The target is glutaredoxin from Paeniglutamicibacter gangotriensis.

Target sequence: MQSPKEITLLVRPGCHLCSAAKKTVDEVTNRLGLTWESVDIDHDPGLLAQHSDEVPVLLVDGKVRDFWVIDPERLETLLTS

Starting nanobody, numbered sequentially along the chain: QVQLQESGGGLVEAGGSLRLSCLGSGLSTIFDHMGWFRQAPGKEREFVASIYLDSGFTNYADSVKGRFTISRDNAKNTVYLQMSSLKPEDTAVYYCAGLDDDENMVWGQGTQVTVSS

Here is the predicted structure of the unmutated complex.
């Protein structure tokens, strides 16, 4: 039995790429029956200090796996392997 | 120390072409996803194109699709942006960026591209 993957997208208000990244993550995870969450890093001083100039950031199981523009096919491969 | 260095910018007439290069150095670092961004005066930095260095898979902003091509030469630690059918609105400072193995974003200093009509 495989544990559910932990899928998080770090975002900020005013981030031009974040809307497209959210849409891609939502579409792929819905297709796979997985859940995900977005985290607004403006409300987390540690994340903001670490990631403020590089959002959106994709984390899977706590590890950074992608940035900026997320390819749906690569994401699906990542989430099904 | 990990560094990215852009080159190939300059002045070109509308309809012309330029090829930008982004050379990575600091061999202890593995770049996974590299890209090009641009910033015109008074505007926010804008995504242009990106490439995954392992698979070669590419992404483009809608504004450059069909005109720009991103590519890589992993043996030379270099990523290229071939720009064709250039327009005055492509005028900007072009930056390359990548992720190092410590999860730090690395940016180049930028190269100016100016497209005259």
């Amino acid at each position: 039995m495989q544990s559910p993957k932990e899928i998080t997208l770090l975002v900020r208000p005013g981030c031009h790429l974040c809307s497209a990244a959210k849409k891609t993550v939502d579409e792929v995870t819905n297709r796979l029956g997985l859940t995900w969450e977005s985290v607004d890093i403006d409300h987390d001083p540690g994340l903001l200090a670490q990631h403020s100039d590089e959002v959106p950031v994709l984390l899977v199981d706590g590890k950074v796996r992608d940035f900026w523009v997320i390819d749906p096919e690569r994401l699906e491969t990542l989430l099904t392997s | 120390q990990v560094q990215l260095q852009e080159s190939g910018g300059g002045l070109v007439e509308a309809g012309g072409s330029l090829r930008l290069s982004c050379l990575g150095s600091g061999l202890s670092t593995i770049f996974d996803h590299m890209g090009w961004f641009r910033q015109a005066p008074g505007k926010e930095r804008e995504f242009v194109a990106s490439i995954y260095l392992d698979s070669g898979f590419t992404n483009y902003a809608d504004s450059v699709k069909g005109r720009f091509t991103i590519s890589r030469d992993n043996a030379k630690n270099t990523v290229y942006l071939q720009m064709s059918s250039l327009k005055p609105e492509d005028t900007a400072v072009y930056y390359c960026a990548g992720l190092d193995d410590d999860e730090n974003m690395v940016w180049g200093q930028g190269t100016q591209v100016t497209v005259s009509s």

All structures here are computed models, and the effects on binding are estimates drawn from them, untested by experiment.

## Variant 1: Asp32→Tyr

Bearing Asp32→Tyr, the binder is predicted to bind about as strongly as the starting design. This CDR1 position only grazes the target's Arg74 with either side chain, so the ring seems to find little to do. The starting design stays.

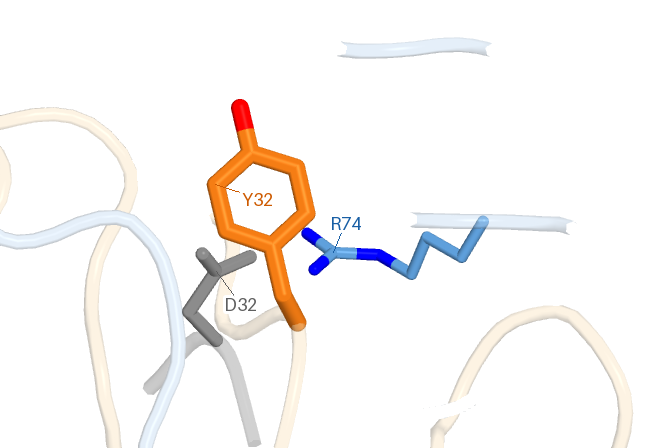
Asp32→Tyr beside the target's Arg74, with the old side chain in gray, the new one in orange and target residues in blue. The close-ups each come from a single predicted structure, whose polar contacts are dashed; the text counts only contacts that most of the models share.

## Variant 2: Met105→Tyr

When you put Met105→Tyr into CDR3, predicted affinity holds. The methionine lies against the target's Glu54, Phe67 and Trp68. Tyrosine keeps Glu54 and Phe67 and hydrogen-bonds to the target's His51, but it loses Trp68, as does the binder's His33. It looks like an even trade, and the mutation is not kept.

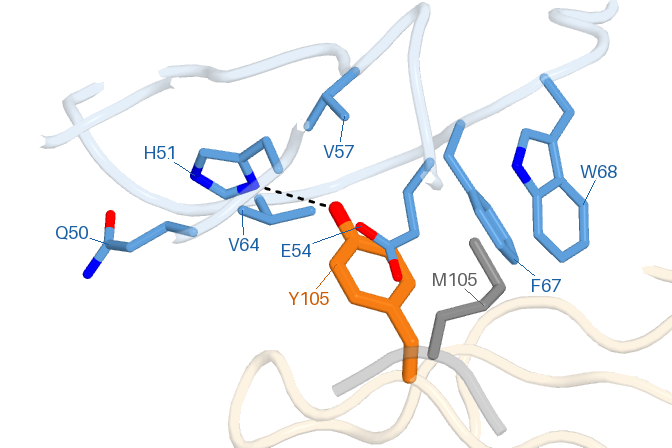
Met105→Tyr among target residues including His51, Glu54, Phe67 and Trp68.

## Variant 3: His33→Lys/Phe57→Lys

With His33→Lys/Phe57→Lys, the prediction is much stronger binding. In CDR1, His33 hydrogen-bonds to the target's Asp66 and rests on Trp68. Lys33 instead forms a salt bridge with Asp66, packs against Phe67 and hydrogen-bonds to the backbone of Phe67 and Val69. In CDR2, Phe57 has no lasting contact, whereas Lys57 pairs with the target's Asp71.

Long, flexible side chains with positive tips plausibly suit this acidic stretch, though we cannot divide the credit between them. This becomes the best design so far.

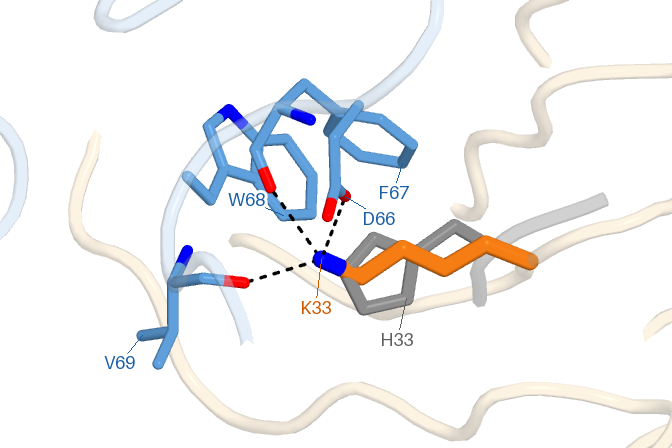
His33→Lys with the target's Asp66, Phe67, Trp68 and Val69.

## Variant 4: Leu99→Phe/Met105→Ile

In the model, Leu99→Phe/Met105→Ile is detrimental to binding. Phe99 in CDR3 covers the same target residues as the leucine: Val64, Arg65 and Phe67. Ile105 gives up the methionine's contact with Val64, and the binder's Trp107 loses its hold on the target's Glu54. The shorter, branched isoleucine may fit less well, but it is never tried alone. Both mutations are dropped.

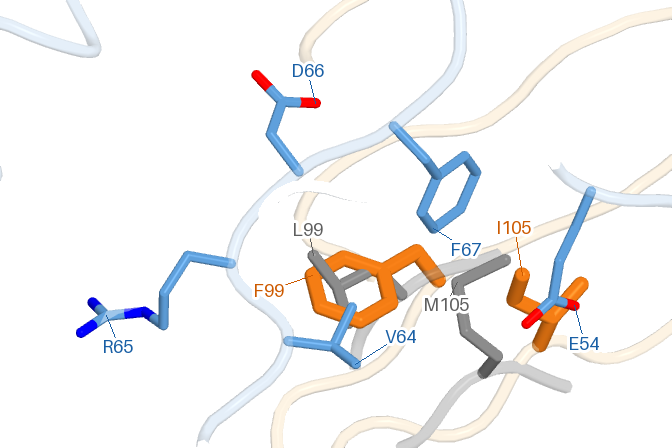
Leu99→Phe/Met105→Ile against the target's Glu54, Val64, Arg65 and Phe67.

## Variant 5: Ser55→Asp

If the binder takes on Ser55→Asp, its engagement with the target is expected to improve. Ser55 in CDR2 makes no consistent contact, but the aspartate forms a salt bridge with Arg74 on a target helix, and the binder's neighboring Asp54 joins in. Acidic groups gathered around the arginine apparently outweigh the losses, which include a salt bridge from the binder's Arg45 to the target's Asp53. Asp55 joins Lys33 and Lys57 in the best design so far.

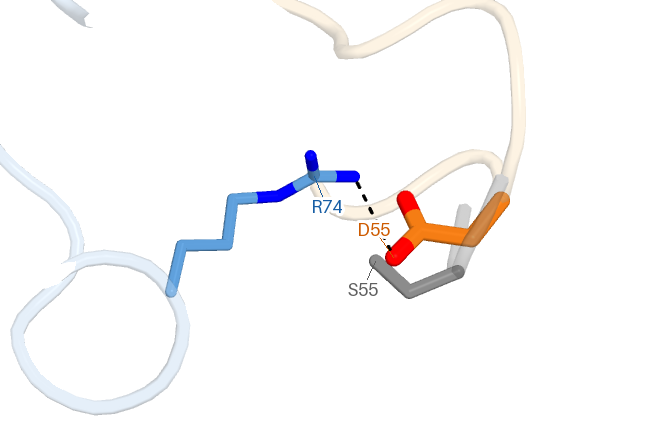
Ser55→Asp next to the target's Arg74.

## Variant 6: Asp55→Pro/Leu99→Pro

Carrying Asp55→Pro/Leu99→Pro, the binder is predicted to bind less strongly. Pro55 merely brushes the target's Arg74, and the binder's Asp54 exchanges its salt bridge there for a backbone hydrogen bond. Pro99 still meets the target's Phe67, as the leucine does. Lost charge pairing is the likely cost, though either proline could also strain its loop. Neither is kept.

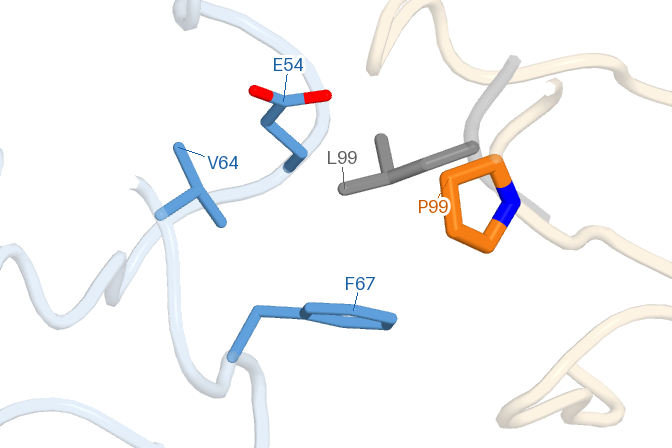
Leu99→Pro near the target's Glu54, Val64 and Phe67.

## Variant 7: Met34→Val

Put Met34→Val into CDR1 and the computed affinity stays about level. Both side chains make only glancing contact with the target's Trp68, which suggests that this position contributes little directly. The best design so far is unchanged.

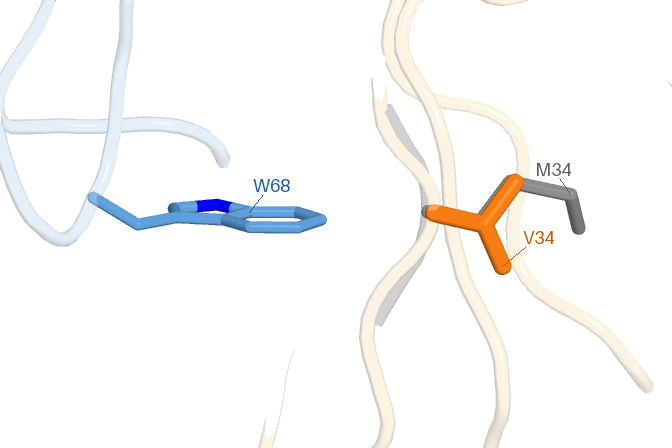
Met34→Val near the target's Trp68.

## Variant 8: Tyr52→Ala/Leu99→Ile

For Tyr52→Ala/Leu99→Ile, the model points to much weaker binding. Tyr52 in CDR2 hydrogen-bonds to the target's Asp66 and lies across Asp66, Asp71 and Arg74, while alanine scarcely reaches Arg74. Ile99 keeps the target's Phe67 and adds Trp68, though the binder's Lys33 slips off Phe67. Removing the ring is the more probable cause, and the pair is discarded.

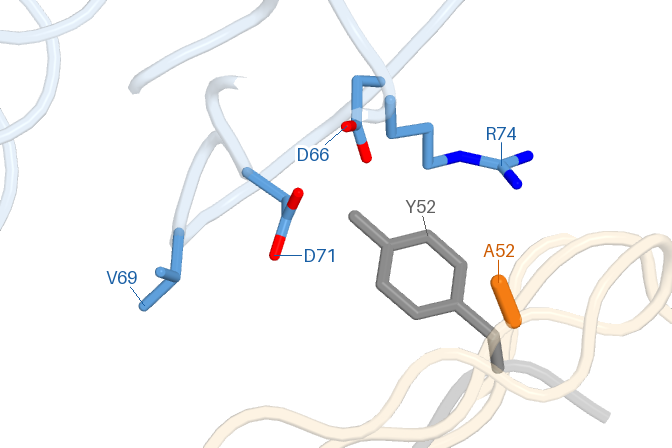
Tyr52→Ala facing the target's Asp66, Val69, Asp71 and Arg74.

## Variant 9: Asp54→Tyr/Met105→Lys

For predicted binding, Asp54→Tyr/Met105→Lys is highly detrimental. The binder's Tyr54 finds no stable partner, and neither it nor Asp55 now pairs with the target's Arg74. Lys105 gains a salt bridge to the target's Asp53, but gives up the packing on Trp68 and a backbone hydrogen bond to Glu54. The new ion pair apparently cannot repay these losses, so neither mutation stays.

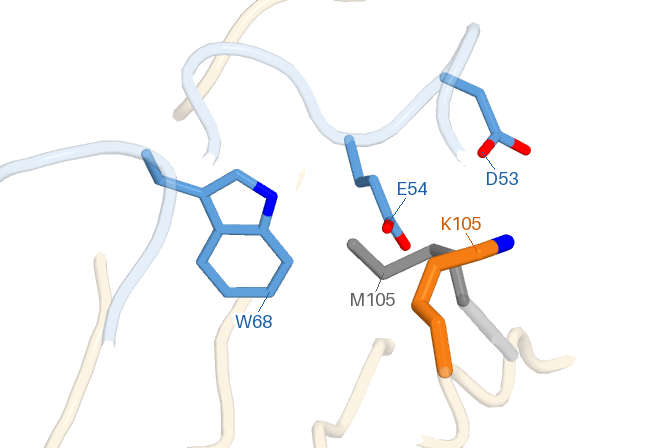
Met105→Lys with the target's Asp53, Glu54 and Trp68.

## Variant 10: Lys33→Arg/Glu103→Val

If the binder takes on Lys33→Arg/Glu103→Val, its engagement is expected to be severely impaired. Arg33 keeps the lysine's polar links to the target's Asp66, Phe67 and Val69, but no longer packs against Phe67, and the binder's Tyr52 loses its packing on Asp66. In CDR3, Val103 still touches the target's Val64 but lacks the glutamate's hydrogen bond to its backbone. The bulkier arginine may crowd the site, although the valine could share the blame. Neither is kept.

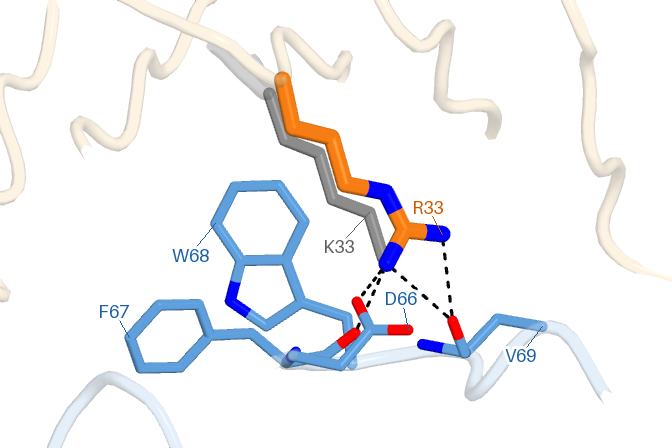
Lys33→Arg with the target's Asp66, Phe67, Trp68 and Val69.

## Variant 11: Glu103→Asp

With Glu103→Asp alone, the binder's modeled binding strength is essentially unchanged. The shorter acid stays against the target's Val64 but loses the hydrogen bond to its backbone. That bond therefore seems dispensable, and an unlikely sole explanation for the previous result. Glu103 remains.

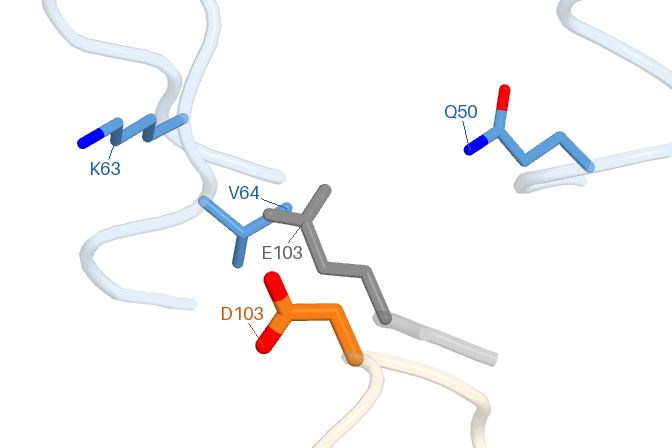
Glu103→Asp near the target's Gln50, Lys63 and Val64.

## Variant 12: Phe31→Trp/Leu99→Tyr

When you introduce Phe31→Trp/Leu99→Tyr, predicted affinity hardly moves. In CDR1, Phe31 rests on the target's Arg65 and Asp66, and tryptophan loses these contacts. Tyr99 keeps the target's Phe67, extends to Val64 and Glu54, and hydrogen-bonds to Glu54. A loss and a gain may be canceling, or both may be minor. The pair is not carried forward.

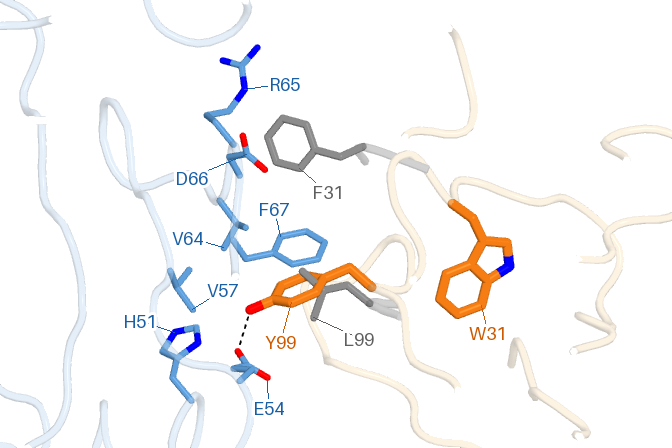
Phe31→Trp/Leu99→Tyr with target residues including Glu54, Val64, Arg65, Asp66 and Phe67.

## Variant 13: Glu103→Gln/Met105→Arg

The Glu103→Gln/Met105→Arg variant is predicted to bind far worse. Gln103 touches the target's Val64 without the hydrogen bond, much as the tolerated aspartate does. Arg105 behaves like the earlier lysine, pairing with the target's Asp53 while losing Trp68 and the backbone bond to Glu54. Tyr105 leaves Trp68 at no evident cost, so the trouble may be positive charge at 105, or lost negative charge at 103. Both mutations are dropped.

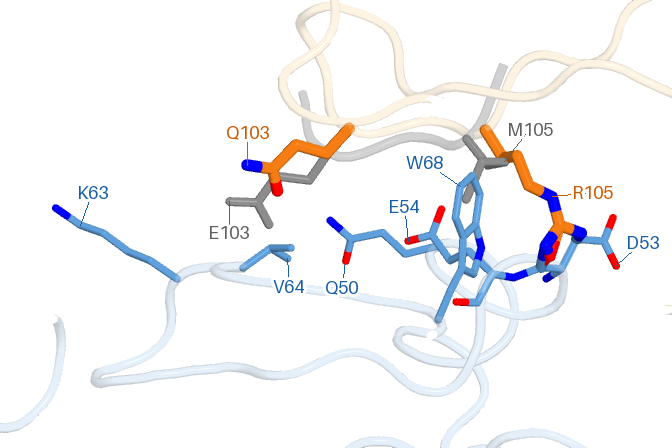
Glu103→Gln/Met105→Arg among target residues including Asp53, Glu54, Val64 and Trp68.

## Variant 14: Asn104→Pro

In the model, Asn104→Pro is very damaging to binding. Asn104 only skims the target's Gln50 and Glu54, and proline makes no lasting contact, which hardly explains so large an effect. The binder's Glu103 also stops packing against the target's Val64, hinting that proline's constrained backbone reshapes CDR3. The asparagine stays.

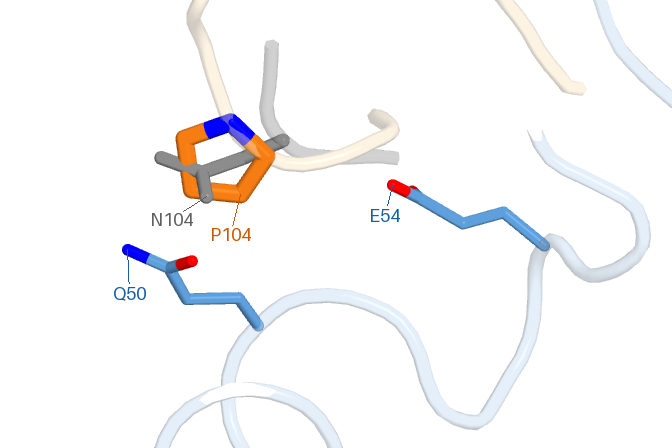
Asn104→Pro near the target's Gln50 and Glu54.

## Variant 15: Asp54→Asn/Asp55→Asn

Should the binder take on Asp54→Asn/Asp55→Asn, its engagement is expected to weaken sharply. Neither amide holds the target's Arg74 as the aspartates do. The binder shifts on the target, and its Lys57 loses a salt bridge to the target's Glu73. Since asparagine is nearly the size of aspartate, this argues that the charge is what counts. The aspartates are retained.

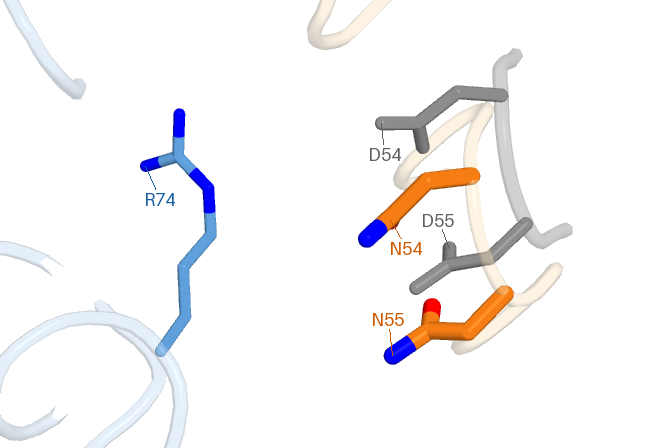
Asp54→Asn/Asp55→Asn beside the target's Arg74.

## Variant 16: Asp102→His

Bearing Asp102→His, the binder is predicted to bind with about the same strength. Asp102 in CDR3 has no regular partner, and histidine just brushes the target's Gln50, so the position appears peripheral. The mutation is not kept.

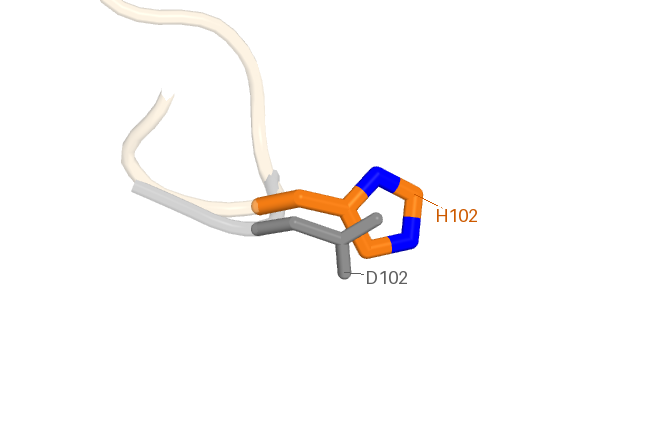
Asp102→His, with no target residue close enough to be drawn.

## Variant 17: Tyr52→Ile/Ala97→Ser

When you put in Tyr52→Ile/Ala97→Ser, predicted affinity falls. Ile52 still meets the target's Arg74 but loses the tyrosine's contacts with Asp66 and Asp71. The binder's Asp54 and Asp55 also let go of Arg74, which pairs with its Asp32 instead. Ser97 in CDR3 sits against the target's Trp68 as alanine does. The tyrosine may thus help organize the surrounding salt bridges, though the serine is not tested separately. Neither mutation is kept.

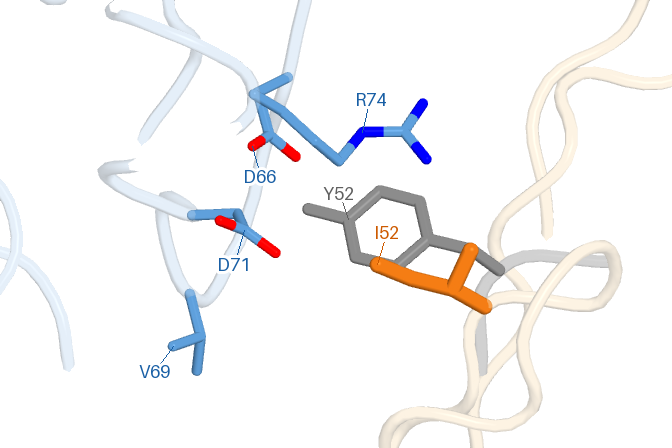
Tyr52→Ile facing the target's Asp66, Val69, Asp71 and Arg74.

## The final design

The best design overall is variant 5, which carries His33→Lys/Ser55→Asp/Phe57→Lys. Its interface is modeled with confidence, and it is predicted to bind far better than the starting nanobody.

Final sequence: QVQLQESGGGLVEAGGSLRLSCLGSGLSTIFDKMGWFRQAPGKEREFVASIYLDDGKTNYADSVKGRFTISRDNAKNTVYLQMSSLKPEDTAVYYCAGLDDDENMVWGQGTQVTVSS

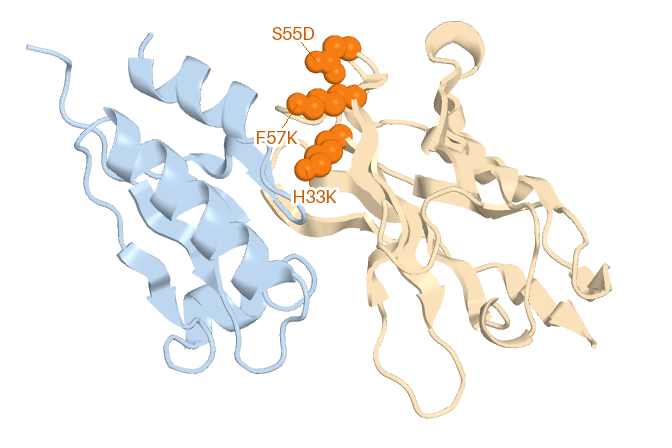
The final complex, with the target in pale blue, the binder in pale orange and the side chains that differ from the start as orange spheres.

## What this target wants

The predictions favor matched charges along the target's surface from Asp66 to Arg74. On the binder, that means lysine at 33 for the target's Asp66 and nearby backbone, lysine at 57 for Asp71 and Glu73, and aspartates at 54 and 55 for Arg74. Tyrosine is favored at 52, where its ring and hydroxyl span these sites.

The target's Leu17, Phe67, Trp68 and Val69 offer nonpolar packing, met by the binder's Phe37, Phe47, Ala97, Leu99 and Met105, among others. The models favor an uncharged side chain such as methionine or tyrosine at 105 and accept either acid at 103, while the mutations tried at 32, 34 and 102 matter little.

The clearest things to avoid are neutralizing the binder's 54 and 55 and placing proline at 104. Aliphatic replacements for Tyr52, arginine at 33, and isoleucine or a positive charge at 105 also look unfavorable, though each is seen only alongside another mutation.